Q: The target is a bacterial JAB domain-containing protein: MDLDSTLDVTIELPQACWKQIISHCRRKLNSEFIAGESEEKKAFGLVAGNKEDAGIIVKRCFALKKNARYQLPYSEYMNKILAHHAIPSETGLANRGWVADPQELKDVTRNCQEQGLTILGAYHMHRVAWQHDATRDTPTELDGILAAGSRMIMFVVSMVDPQKPMMRAFYEGDIAREIPISLVF

The starting binder is a nanobody: QVQLQESGGGLVQAGGSLRLSCAASGTSFSTKPVGWYRQAPGKERELVAGILSEVMRIYADSVKGRFTISRDNAKNTVYLQMNSLKPEDTAVYYCAVFKGVDLQVLSNVSYWGQGTQVTVSS

In silico complex, binder last:
Amino acid sequence: MDLDSTLDVTIELPQACWKQIISHCRRKLNSEFIAGESEEKKAFGLVAGNKEDAGIIVKRCFALKKNARYQLPYSEYMNKILAHHAIPSETGLANRGWVADPQELKDVTRNCQEQGLTILGAYHMHRVAWQHDATRDTPTELDGILAAGSRMIMFVVSMVDPQKPMMRAFYEGDIAREIPISLVF
Amino acid sequence: QVQLQESGGGLVQAGGSLRLSCAASGTSFSTKPVGWYRQAPGKERELVAGILSEVMRIYADSVKGRFTISRDNAKNTVYLQMNSLKPEDTAVYYCAVFKGVDLQVLSNVSYWGQGTQVTVSS
């Protein structure tokens, strides 16, 4: 199945993956960091599974520990993108964004290959309400710019209210290309 | 005083369809997690489907792809469309309103409906 050509599909997300993602987001939001992890209130990770005729079936979710955002060459690239496109927020431009650590990505890719899984996309957390976007459950303009052409699904997790988390999925972070999520247990 | 009234149950042949409705008074479905439990003879109540939020639905694996939960906020009514019914779906179906988002935890149920019987003949 080619996601570029089939926008009428649904993502089947196991409840266990949902709980893992929300637990990850809550832990980081509460500054409860584990060994080897970036000490930032940012939560991001990878989502893996299979594309089938009946839909997109998530099998695994992988919380990422490290943020390569501040390492060359990523820092220069991200600083340029943020300077041009970012909306002002409580966090300074130099401290915004995330980049998967190359070794972590390699390890997840190997794990997925061994299990017959494909990396379907990534999740990341929005934690602060904005005056013009109180729910923060959709991609920002920056999210869309960074994800354009990726052929990946962006899972946006709104933790504006940590007791009522929301998650929505968008092909290539494009707000016009939402893919519905159904939790299954 | 909160009341939940289920309707739409009955007898249907295997492969058939039914649509259950649950109308609420004394509370609003638009602000709370809502869902359907069922109880077959000799079994415990089990979650079938639920609405966690405006965008999030949850389904038991045994009904995914066959059952669809929806909500009409203007009518303060929740629906369960049941297609491709099997004899194993025979049960009393209960509408529920929840005080938390973990719908499989029975202590999160704030209000139960009276139940409606669904019988699927082979």

How does it sit?

A: Its CDR2 runs alongside the target's last strand, with binder Arg57, Tyr59 and framework Asp61 making backbone hydrogen bonds to target Leu183 and Phe185. Binder Lys64 forms a salt bridge with target Glu12. Numbering is sequential along each chain, not by an antibody scheme. Structures and binding changes alike are computed, not measured, and come from a model that predicts and scores each variant's interface.

Q: What does the binder substitution Ile58Thr do?

A: Ile58 rests against target Gln15, Leu183 and Phe185. Threonine is predicted to weaken binding greatly, and no reliable pose emerges. A smaller, polar side chain probably covers this largely hydrophobic patch poorly.

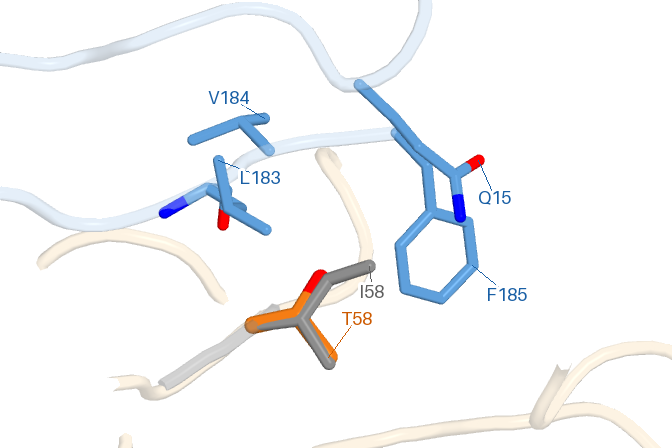
Ile58Thr is overlaid on the earlier pose near target Gln15, Leu183 and Phe185, with the old side chain gray, the new orange and target residues blue. Dashes in these pictures mark polar contacts in a single prediction; some don't hold up in repeat predictions, and the text doesn't count them.

Q: And Val55Thr?

A: Val55, in CDR2, touches target Arg168. The modelled interaction gets much stronger, making this the running best. Thr55 hydrogen-bonds to target Glu178 and pairs backbones with target Ile181, while binder Met56 trades target Trp18 for Ile181. Adding a hydroxyl at similar size seems to help extend the strand pairing.

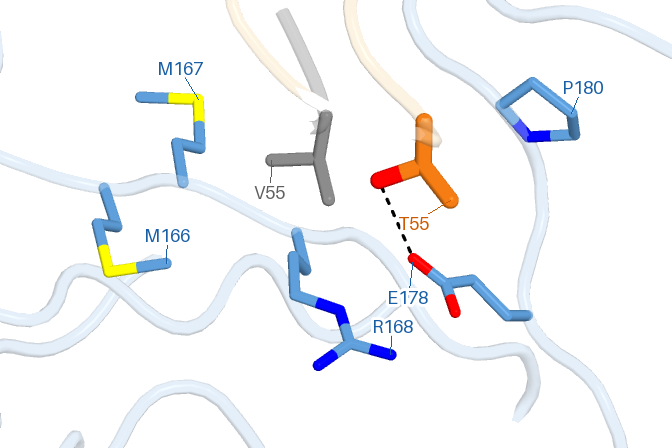
Val55Thr appears with target Arg168 and Glu178.

Q: With Thr55 carried forward, what about Lys99Ser?

A: Lys99, in CDR3, has no lasting target contact. The substitution is predicted to be very harmful, leaving the binder's placement uncertain. The contacts don't explain this.

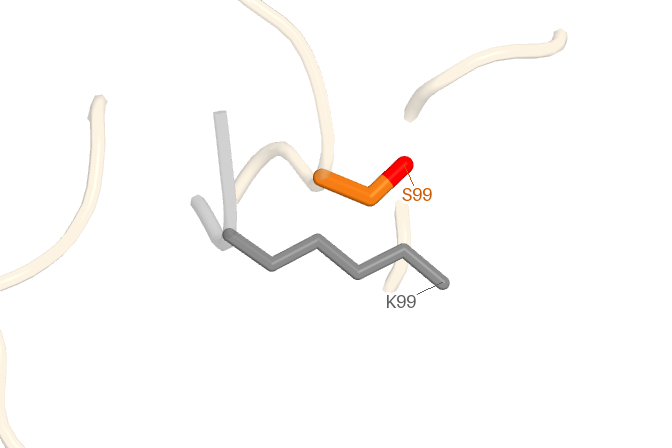
Lys99Ser is shown with no target residue close enough to draw.

Q: How does Pro33Val + Val101Thr + Gln104Leu fare?

A: Pro33, in CDR1, makes no steady contact. In CDR3, Val101 touches target Pro165, while Gln104 hydrogen-bonds to target Gln15 and meets Phe185. This variant is far inferior by the score. Thr101 shifts to target Lys164, and Leu104 keeps the Phe185 contact without the hydrogen bond. That loss may matter, though no substitution is isolated.

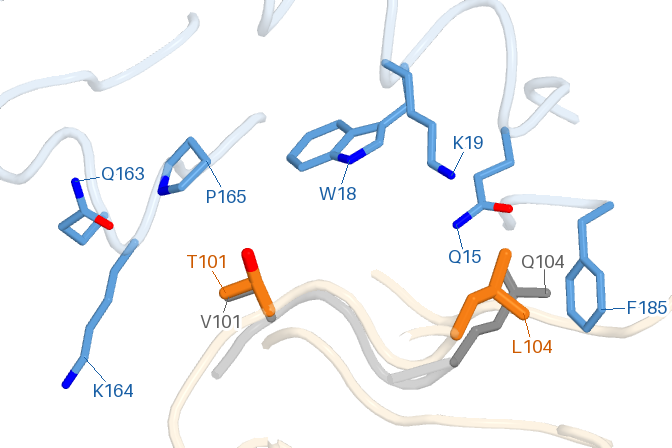
Gln104Leu and Val101Thr appear with target Gln15, Lys164, Pro165 and Phe185.

Q: What about Met56Leu + Gly100Thr?

A: Met56, in CDR2, nestles among target Met167, Ile181 and Leu183; Gly100, in CDR3, has no regular partner. The pair is predicted to weaken binding sharply. No dependable pose results, and either altered packing or a stiffer loop could contribute.

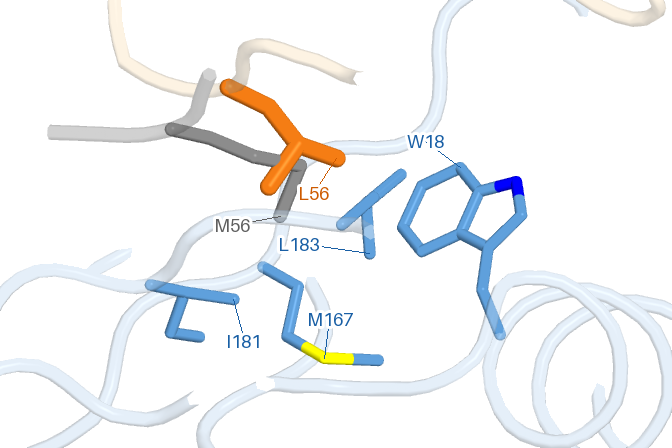
Met56Leu is shown among target Trp18, Met167, Ile181 and Leu183.

Q: And Lys99Ser + Gly100Thr + Leu103Pro?

A: None of these CDR3 residues consistently touches the target. The modelled interaction gets much weaker, with no settled placement. Lys99Ser is already unfavorable alone, so the effect of the other two is unclear.

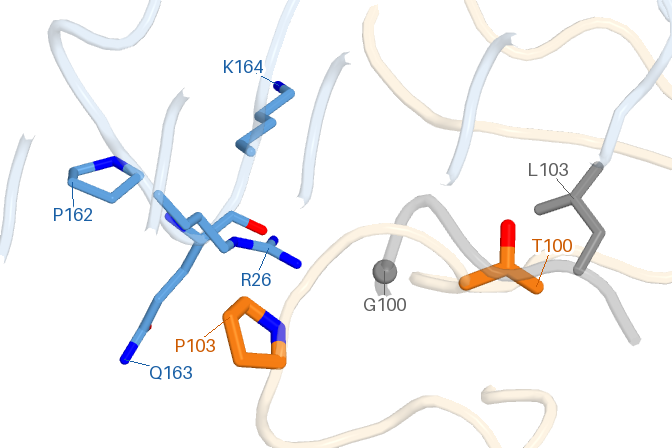
Gly100Thr and Leu103Pro are overlaid on the earlier pose near target Arg26, Gln163 and Lys164.

Q: What happens with Arg57Ile + Ile58Leu + Tyr59Asn?

A: Arg57 pairs backbones with target Ile181 and Leu183, and Tyr59 with target Leu183 and Phe185, both of which Ile58 also touches. The combination is predicted to be very harmful, and the model cannot place it confidently. Changing three consecutive side chains may disturb the paired strand.

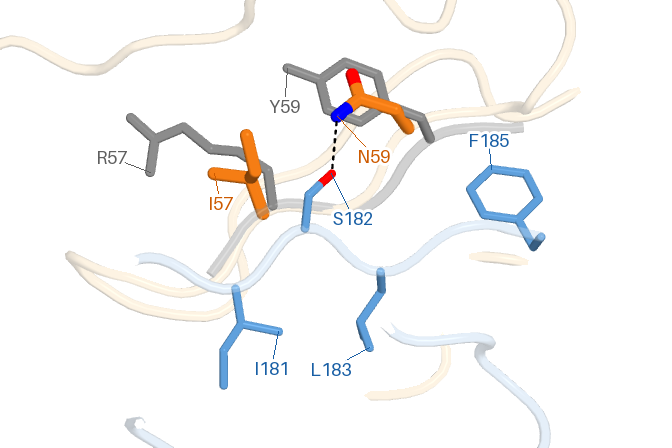
Tyr59Asn and Arg57Ile appear beside target Ile181, Ser182, Leu183 and Phe185.

Q: And Thr31Ser + Leu52Phe + Val101Gly?

A: Thr31, in CDR1, has no stable contact, Leu52 in CDR2 grazes target Leu183, and Val101 meets target Pro165. By the score, this variant is far inferior, and its pose is uncertain. Crowding by phenylalanine or loosening by glycine is plausible.

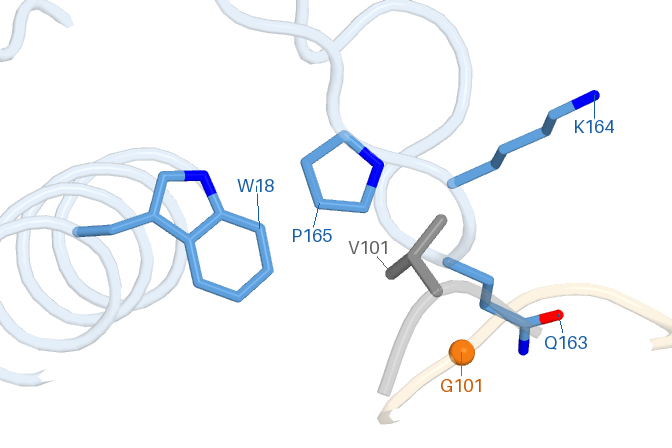
Val101Gly is overlaid on the earlier pose near target Trp18, Lys164 and Pro165.

Q: What about Met56Leu + Arg57Thr?

A: Met56 lies against target Met167, Ile181 and Leu183, and Arg57 bonds to the backbone of the latter two. Predicted binding weakens greatly, with no trustworthy pose. Packing beside the strand may suffer, but either substitution could be responsible.

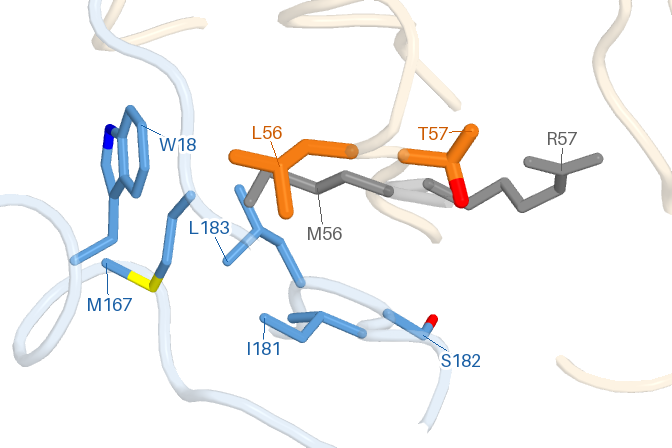
Met56Leu and Arg57Thr appear with target Trp18, Met167, Ile181 and Leu183.

Q: What does Met56Leu do alone?

A: It replaces the same methionine, against target Met167, Ile181 and Leu183, and is predicted to be very harmful. Leu56 touches target Trp18 instead of Met167. Binder Thr55 loses its bonds to target Glu178 and Ile181, although binder Asp102 gains a salt bridge with target Lys19. In this background, branched leucine may seat the binder less well than flexible methionine.

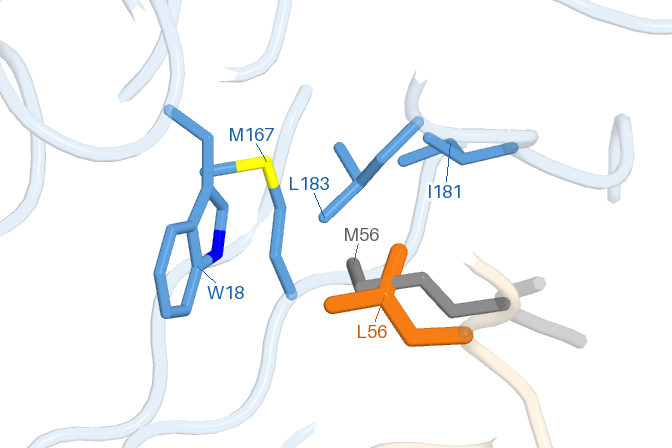
Met56Leu is drawn with target Trp18, Met167, Ile181 and Leu183.

Q: And Ile58Thr, now with Thr55 present?

A: Here Ile58 contacts target Leu183 and Phe185. The modelled interaction again gets much weaker, without a reliable pose. The bonds from Thr55 apparently cannot make up for poorer hydrophobic packing.

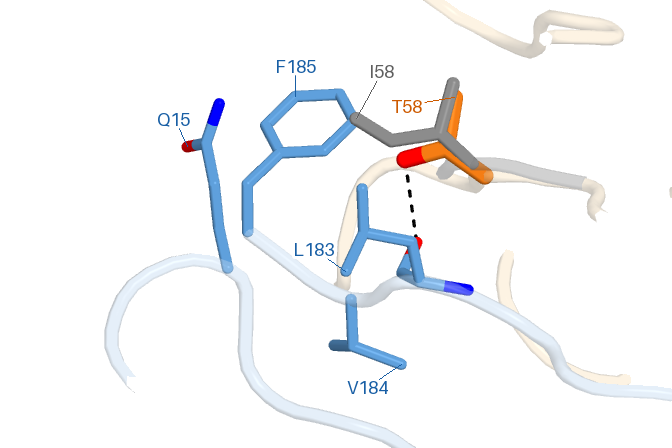
Ile58Thr appears near target Gln15, Leu183 and Phe185.

Q: How does Met56Leu + Phe98Val + Val101Thr fare?

A: Met56 touches target Met167, Ile181 and Leu183, Phe98 in CDR3 has no steady partner, and Val101 meets target Pro165. The variant is superior by the score and becomes the running best. Leu56 and Thr101 both touch target Trp18. As with Met56Leu alone, binder Thr55 loses its hydrogen bonds and binder Asp102 gains its salt bridge, so contacts hardly explain the reversal. The two CDR3 substitutions together make the difference, perhaps by changing how the loop settles.

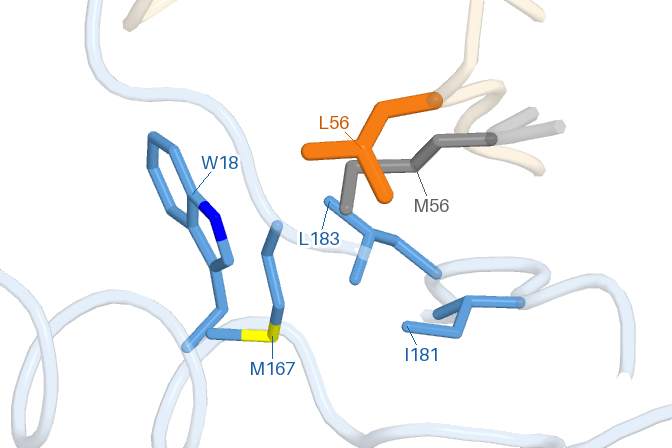
Met56Leu is shown beside target Trp18, Met167, Ile181 and Leu183.

Q: From there, what about Leu56Met + Tyr59Val?

A: Leu56 contacts target Trp18, Ile181 and Leu183, and Tyr59 pairs backbones with target Leu183 and Phe185. The change is predicted to strengthen binding and gives the new running best. Met56 keeps leucine's partners and adds target Met167, while binder Thr55 regains its bonds to target Glu178 and Ile181. Val59 preserves the backbone pairing. Methionine's reach and valine's preference for strands may both help.

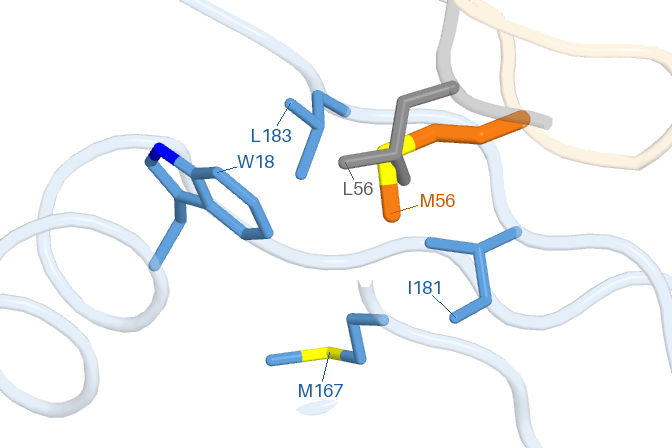
Leu56Met appears among target Trp18, Met167, Ile181 and Leu183.

Q: And Gly100Arg + Thr101Val + Gln104Leu?

A: Gly100 has no lasting contact, Thr101 brushes target Lys164 and Pro165, and Gln104 bonds to target Gln15 and touches Phe185. The modelled interaction gets weaker. Neither Arg100 nor Val101 holds a contact, and binder Met56 loses target Met167. Leu104 again cannot make the hydrogen bond, a possible cause shared with the earlier Gln104Leu variant.

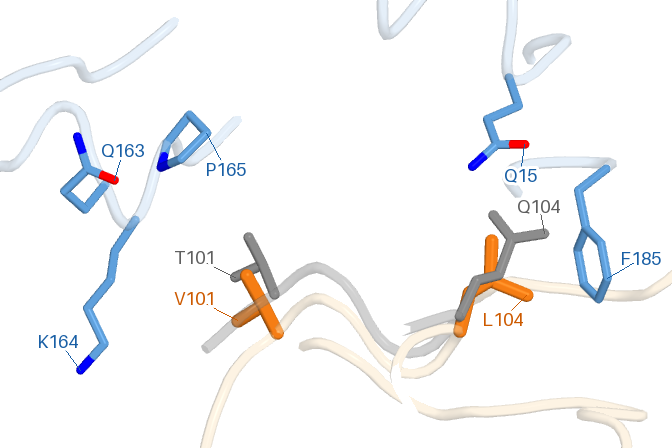
Gln104Leu and Thr101Val appear with target Gln15, Lys164, Pro165 and Phe185.

Q: What does Gly100Asp do?

A: Gly100 has no regular target partner. Aspartate is predicted to be harmless, scoring about the same, so the running best keeps glycine. Asp100 makes no steady contact either, which may be why it is tolerated.

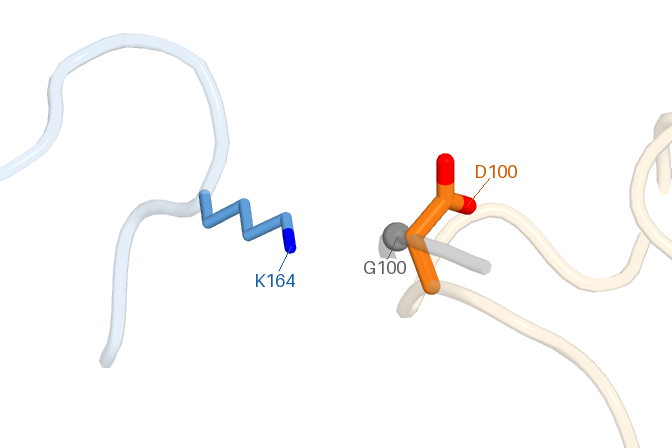
Gly100Asp is shown near target Lys164.

Q: And Leu52Ile + Arg57Lys + Val59Asn?

A: Leu52 skims target Leu183, while Arg57 and Val59 pair with the target strand. This variant is inferior by the score. Those contacts persist, and Asn59 even adds a hydrogen bond to target Ser182, so they don't explain the decline. Asparagine's low preference for strands is one possibility.

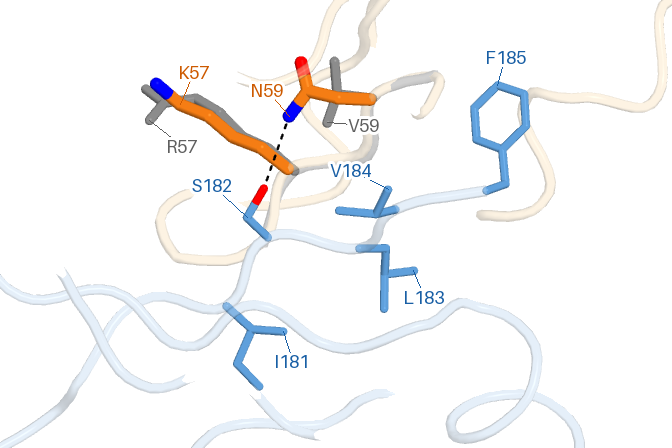
Val59Asn and Arg57Lys appear beside target Ile181, Ser182, Leu183 and Phe185.

Q: Which design is best overall?

A: The one carrying Val55Thr + Tyr59Val + Phe98Val + Val101Thr is far superior to the start by the score, with a confidently predicted interface. Its sequence is: QVQLQESGGGLVQAGGSLRLSCAASGTSFSTKPVGWYRQAPGKERELVAGILSETMRIVADSVKGRFTISRDNAKNTVYLQMNSLKPEDTAVYYCAVVKGTDLQVLSNVSYWGQGTQVTVSS

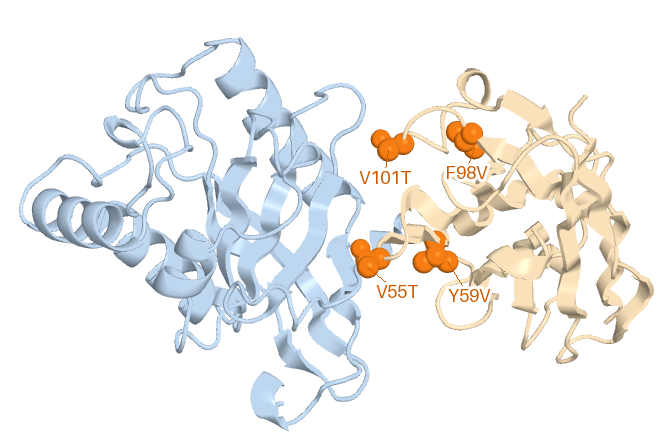
The final complex shows the target in pale blue and the binder in pale orange, with side chains that differ from the start as orange spheres.

Q: What does this target want from a binder?

A: The predictions favor backbone pairing from binder positions 55, 57, 59 and 61 to target Ile181, Leu183 and Phe185. Along that stretch they prefer threonine at 55, whose hydroxyl can reach target Glu178, and hydrophobic isoleucine at 58. Methionine at 56 reaches across the target's Trp18, Met167, Ile181 and Leu183, whereas leucine there is favorable only alongside Phe98Val + Val101Thr. Valine or tyrosine fits at 59.

Around the strand, the best design keeps binder Leu47 and Ala60 against target Phe185, positively charged Lys64 beside target Glu12, and polar Gln104 bonded to target Gln15.

The predictions argue against threonine at 58 and serine at 99, even though the latter position has no steady contact. Asparagine at 59 and leucine at 104 also look unfavorable, but less certainly, since they appear only in combinations.